Design review of a minibinder against a Nocardia DUF6968 protein

The target is a DUF6968 domain-containing protein from Nocardia, or possibly one domain of it.

Target sequence: MSSDIDEVVIARTVQDGDHDVRIEVTDPRPDTASGGWRCTYRIDGGAARSIGGRDGLAAIYAALVEIGDDLARANDEGAHFTVFGQADLGFPARTSGTSAGAQ

Starting binder, 94 residues: QSLAEENFEEAYHLFRFLLLEALQEKKKKKDNFYDGFLNVKFPYLAPPKKGKKKPAPRTLTLRIKIPEDFDPNDEKQMKELRKKFEKEFRKAMQ

In silico complex, binder last:
Amino acid sequence: MSSDIDEVVIARTVQDGDHDVRIEVTDPRPDTASGGWRCTYRIDGGAARSIGGRDGLAAIYAALVEIGDDLARANDEGAHFTVFGQADLGFPARTSGTSAGAQ
Amino acid sequence: QSLAEENFEEAYHLFRFLLLEALQEKKKKKDNFYDGFLNVKFPYLAPPKKGKKKPAPRTLTLRIKIPEDFDPNDEKQMKELRKKFEKEFRKAMQ
Repeated sequence: MSSDIDEVVIARTVQDGDHDVRIEVTDPRPDTASGGWRCTYRIDGGAARSIGGRDGLAAIYAALVEIGDDLARANDEGAHFTVFGQADLGFPARTSGTSAGAQ
Repeated sequence: QSLAEENFEEAYHLFRFLLLEALQEKKKKKDNFYDGFLNVKFPYLAPPKKGKKKPAPRTLTLRIKIPEDFDPNDEKQMKELRKKFEKEFRKAMQ
């Protein structure tokens, strides 16, 4: 039964060489323990990972930051992620002590 | 940083995520355009409230016209689309 308790609400496909890699993010849900919201994401059907934010949009954004970081780390290890043949995959960058990124 | 600036950055990156996916789908399926609009749903926004109980979450939906020959690798076109999105988003948040 796939009703309003949705699992996946947004998805992207990126390329790693000649392979398609599917990225999925679930519908944010209230997290009573924190008083905020949480969603999960998966890269290429892997383990679901949980991430939170102050509201649903913030939770999704935090997931996009984590995905971007994961893909960048994979590129450092030899992957070749692209979209439309470009290395800019369209994910927000994780801040590393500079003002470049999600602030 | 104000909540409005944080919300815009978050909303823009969700919009860009959905835009790139929609453009990839359009290229893969020749008949994949659906009226030239991208519908963006921004779930569960918490509006600012001064010292009150937690506000109820809300969802905002925008329809953004995407030019037919839009090229996401063209920096000028992306800048123009970001400006259009910002205008619509800020208007809707007022």

All structures and binding changes described here are computed predictions, not laboratory measurements.

Step 1 makes the change H13Y in the starting design, which serves as the first template, the best design so far. Binder H13 lies in the first helix and rests against target Y61 and P92. With tyrosine there, predicted binding is stronger. Y13 keeps those partners and adds target G90 and F91, while binder E9 gains a hydrogen bond to target Y61 and binder F17 reaches target I23. The larger ring probably covers this loop of the target more fully. Y13 enters the template.

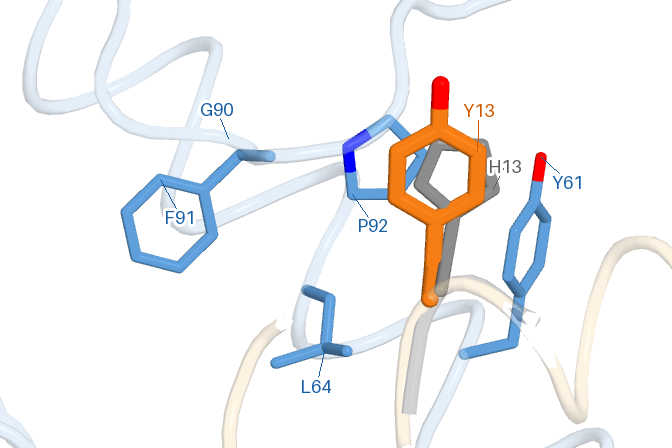
H13Y beside target Y61, L64, G90, F91 and P92, with the old side chain in gray, the new one in orange and target residues in blue. In every panel, a dashed line is a polar contact in that particular model; the text follows the consensus of the predictions, so the two can differ.

Step 2 is Y44R, in the binder's first strand, where the tyrosine only grazes target D55 and L57. Predicted binding is about the same. The arginine finds no lasting partner, even with the acidic D55 nearby, so little seems to be lost or gained. The template keeps Y44.

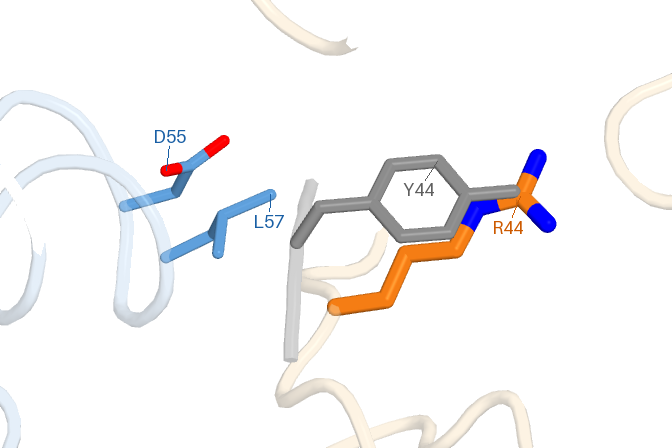
Y44R with target D55 and L57.

Step 3 pairs N7S with F17T in the first helix. Binder N7 hydrogen-bonds to target R54, and F17 lies against target I10, A11, R12, I23, L64 and F91. The predicted effect is neutral. S7 merely brushes R54 and L57, and T17 retains only R12 and L64. Binder L18 also loses target I10, and binder L45 loses target W37. The contacts do not explain why giving up so much hydrophobic packing costs so little. Neither change is kept.

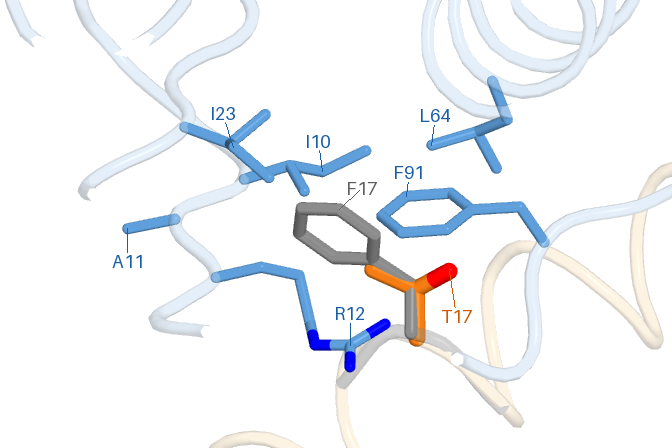
F17T among target I10, A11, R12, I23, L64 and F91.

In step 4, R16N replaces a binder helix residue that forms a salt bridge with target D88 and leans on G90. Predicted binding holds steady. N16 hydrogen-bonds to the backbone of G90, which may make up for the salt bridge, or the bridge may be worth little to begin with. R16 stays.

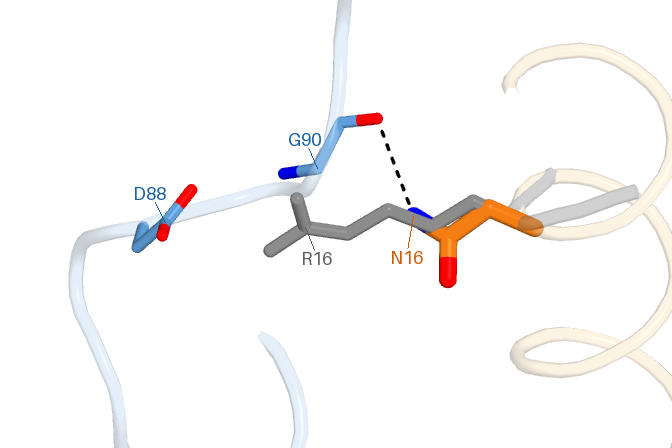
R16N next to target D88 and G90.

Step 5 is P43N, in the first strand. Binder P43 touches target G56 and I60 and shares a backbone hydrogen bond with L57. The predicted effect is positive. N43 keeps that bond but not the proline's packing, while binder Y44 settles against target L57 and binder L45 leaves target W37. Proline restricts the backbone and has no amide hydrogen to donate, so replacing it may let the strand lie more comfortably along the target. N43 is carried forward.

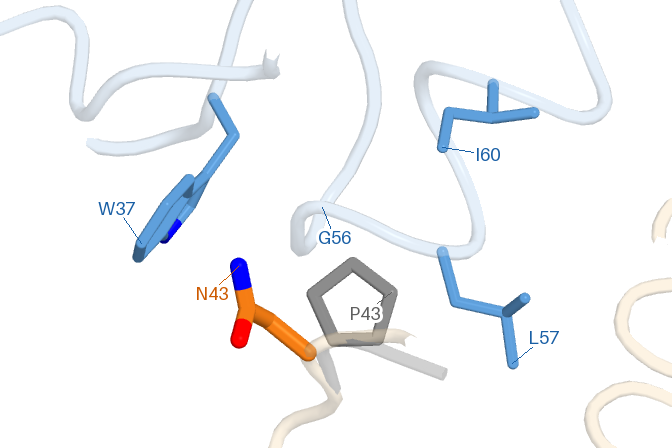
P43N with target W37, G56, L57 and I60.

Step 6 tries N7Q, lengthening the binder side chain that hydrogen-bonds to target R54. Predicted binding is essentially unchanged. Q7 loses the bond and only skims R54, D55 and L57. Together with the serine in step 3, this suggests that the bond contributes little. The template retains N7.

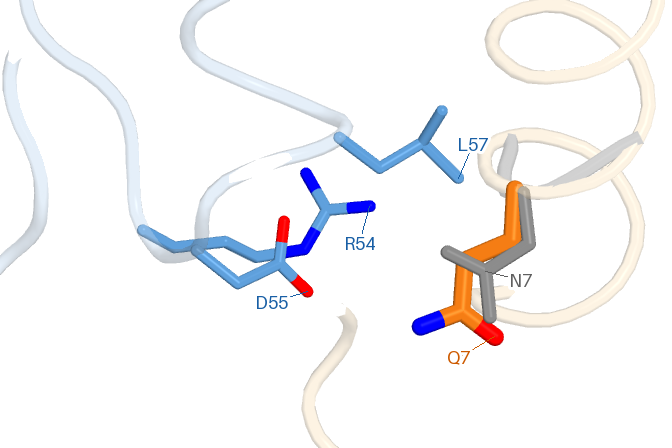
N7Q near target R54, D55 and L57.

Step 7 combines E10L and K27M. Binder E10 forms a salt bridge with target R54, sits near the like-charged D55, and touches L57, A58 and Y61. Farther along the helix, K27 rests on target F84. Predicted binding is weaker. L10 keeps the packing without the charge interactions, and M27 stays on F84. Binder Q24 picks up target V83, but binder E9 loses its hold on target Y61 and binder Y13 loses target G90. A looser fit around Y61 may be responsible, though the cost cannot be assigned to either change alone. Both are dropped.

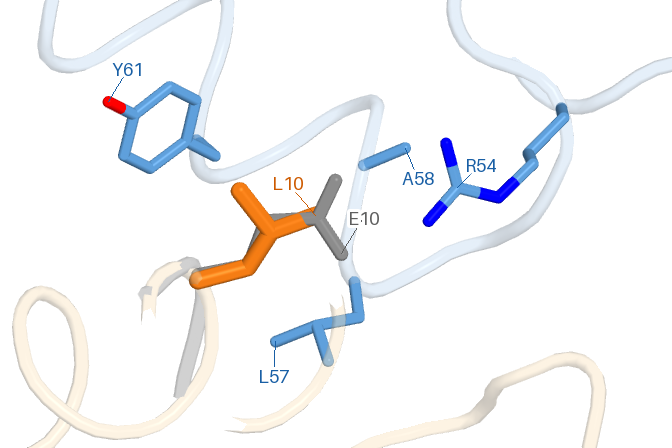
E10L against target R54, L57, A58 and Y61.

Step 8 is Y13E, which removes the binder ring that covers target Y61, G90, F91 and P92. The predicted effect is negligible. E13 touches only Y61 and P92, as the original histidine does, and binder F17 loses target I23. Given step 1, a cost might be expected, and the contacts do not account for its absence. Y13 remains in the template.

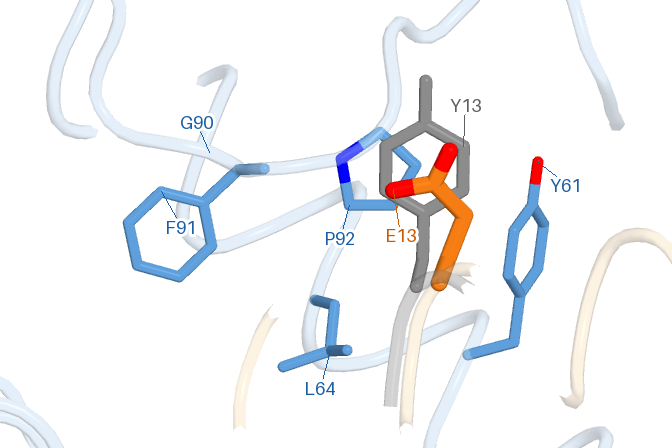
Y13E with target Y61, L64, G90, F91 and P92.

Step 9 makes Y13E together with E9I. Binder Y13 spans target Y61 and the G90 to P92 loop, and E9, a helical turn earlier, both touches and hydrogen-bonds to Y61. Predicted binding again stays level. I9 hardly reaches Y61, E13 holds only Y61 and P92, and binder R16 and F17 lose their links to target D88 and I23, respectively. This template evidently tolerates those losses, for reasons the contacts leave unclear. It is left as it is.

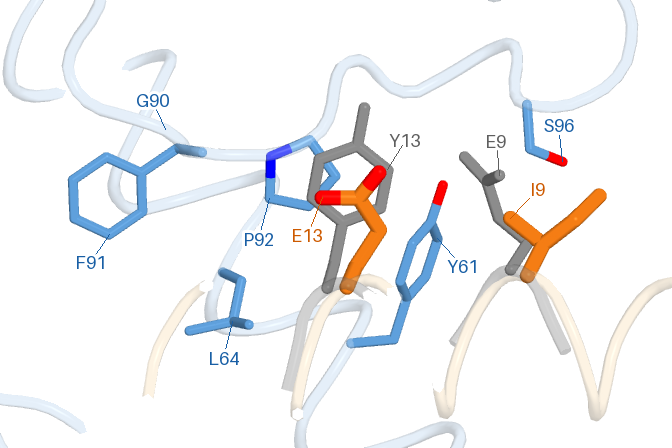
Y13E and E9I near target Y61, L64, G90, F91, P92 and S96.

Step 10 brings together E6Q in the helix and Y44V in the strand. Binder E6 forms a salt bridge with target R54, and Y44 lies against target L57. Predicted binding comes out stronger. Q6 still engages R54, now through a hydrogen bond, and V44 still touches L57. Valine favors strand conformations and may fit the leucine more neatly, while glutamine removes a negative charge from a region that also holds binder E10 and target D55. Either could help, and no variant separates them. Both join the template.

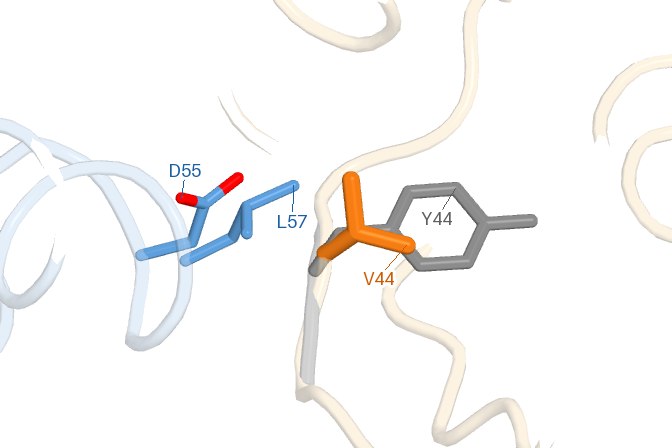
Y44V beside target D55 and L57.

Step 11 applies Y13E to this updated template, in which binder Y13 still contacts target Y61, G90, F91 and P92. Here the predicted effect is negative. E13 again keeps just Y61 and P92, but this time binder E9 also loses its hydrogen bond and packing with target Y61, and binder R16 comes away from target G90. Since the same change is tolerated in steps 8 and 9, the ring's value appears to depend on the rest of the design, perhaps through the neighbors it helps to position. The template keeps Y13.

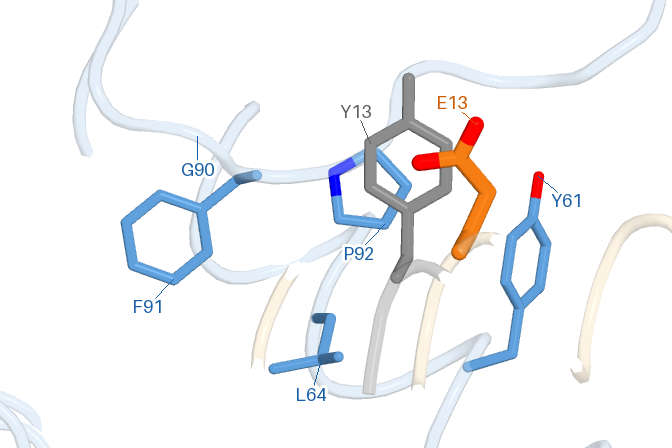
Y13E alongside target Y61, L64, G90, F91 and P92.

Step 12 is K41R, at a binder strand position with no consistent target contact. Predicted binding does not move appreciably. R41 forms a salt bridge with target D27, but a charge pair at the rim of an interface competes with water and plausibly adds little. K41 stays.

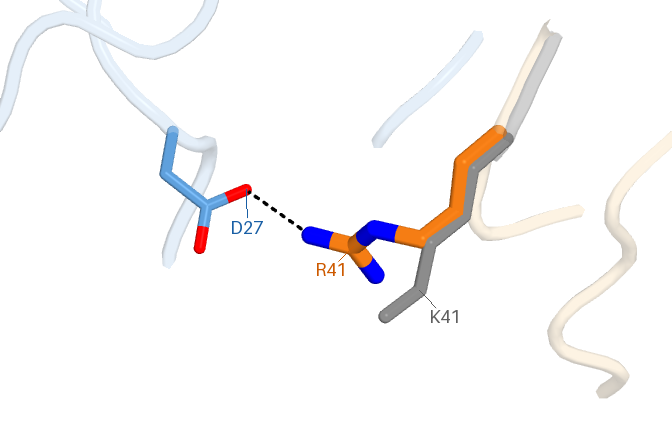
K41R with target D27.

Step 13, Y13F, takes the hydroxyl off the binder ring that sits on target Y61, G90, F91 and P92. The predicted effect is neutral. F13 keeps all of these contacts and also touches target A102. Alongside step 11, this suggests that the ring, rather than the hydroxyl, is what serves this template. Tyrosine is retained.

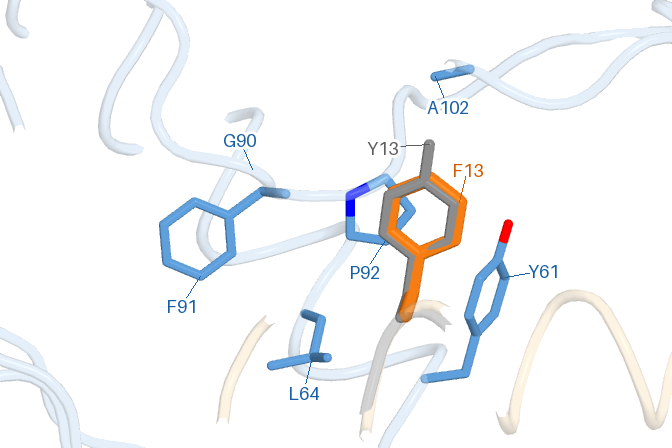
Y13F among target Y61, L64, G90, F91, P92 and A102.

Step 14 pairs E10P with K27I. Binder E10 is salt-bridged to target R54, close to D55 and in contact with L57, A58 and Y61, while K27 touches target F84. Predicted binding is about equal to the template's. P10 keeps L57 and Y61, and I27 keeps F84. Binder L3 and N7 both lose target R54, and binder L45 no longer packs against target D55. The tolerance is surprising, since proline usually disturbs a helix. It also suggests that losing the E10 salt bridge is not enough to explain step 7, although the templates differ. Neither change is adopted.

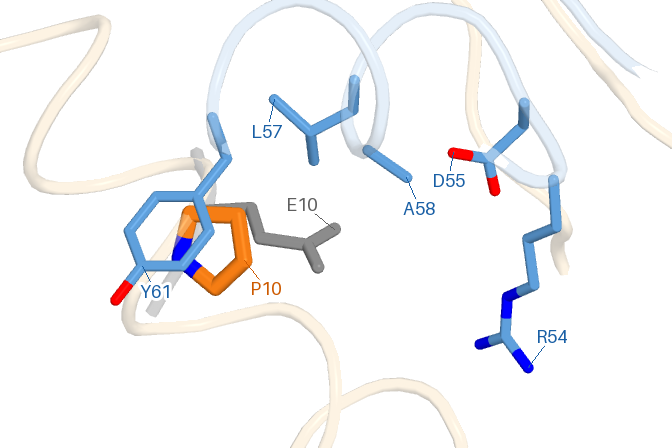
E10P with target R54, D55, L57, A58 and Y61.

Step 15 is L45M, in the first strand. Binder L45 touches target R54 and D55 and makes a backbone hydrogen bond to D55. Predicted binding is much as before. M45 preserves both interactions with D55 but loses R54, and binder L14 gains target I60. A backbone bond can survive a change of side chain, which may be why the swap matters little. L45 stays.

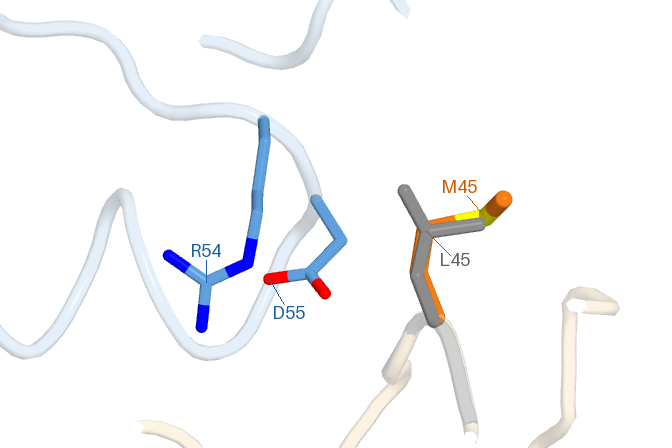
L45M next to target R54 and D55.

Step 16 combines E9D and L20N in the first helix. Binder E9 hydrogen-bonds to target Y61 and rests against it, and L20 lies against target R12 and F84. The predicted effect is negative. The shorter D9 scarcely reaches Y61, N20 keeps the leucine's partners, and binder R16 loses its salt bridge to target D88. The E9 bond and that bridge are both lost without penalty in step 9, so a polar amide against the F84 ring is a plausible cause, but L20N is never tested alone. Both changes are discarded.

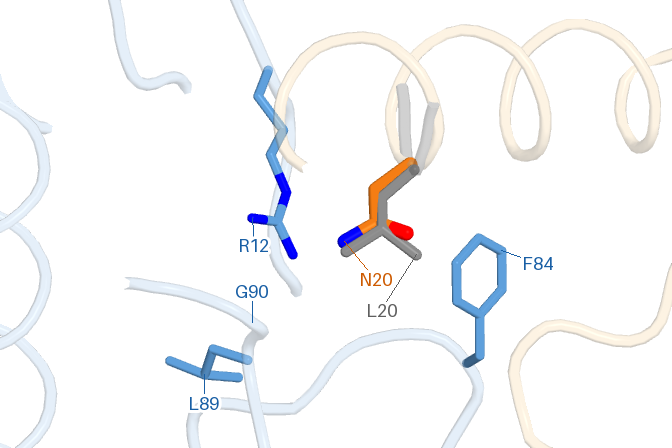
L20N near target R12, F84, L89 and G90.

The best design overall is the template from step 10, carrying E6Q, H13Y, P43N and Y44V. Its predicted binding is far stronger than that of the starting design, and its interface is modelled with confidence.

Final binder: QSLAEQNFEEAYYLFRFLLLEALQEKKKKKDNFYDGFLNVKFNVLAPPKKGKKKPAPRTLTLRIKIPEDFDPNDEKQMKELRKKFEKEFRKAMQ

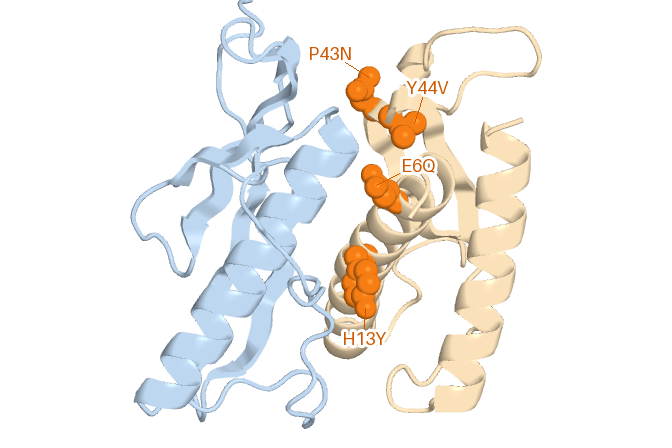
The whole final complex, with the target in pale blue, the binder in pale orange and the side chains that differ from the start as orange spheres.

For this target, the predictions favor a helix running from target R54 past Y61 to F84, with a strand alongside target D55 to L57. On the helix, they favor an aromatic ring at binder position 13, either tyrosine or phenylalanine, to cover target Y61 and G90 to P92. On the strand, they favor asparagine over proline at 43, where the final design makes backbone hydrogen bonds with target G56 and L57 and touches W37. Valine at 44, against target L57, and neutral glutamine at 6, bonded to target R54, are favored as a pair.

Binder F17 and L20 supply hydrophobic contact between the target's I10 to R12 strand, L64, F84 and F91, though F17 can give way to threonine in the one pairing tried. Binder E21 and Q24 hydrogen-bond to the backbone of target T13, and are untested. Glutamate at 9 is worth keeping, since every step with weaker predicted binding loses its bond to target Y61, even if step 9 shows that the loss can be tolerated. Positions 7, 16, 41 and 45 accept the alternatives tried, and adding or removing a single peripheral salt bridge does little. The predictions argue against glutamate at 13 in the final design, and against the pairs E10L with K27M and E9D with L20N.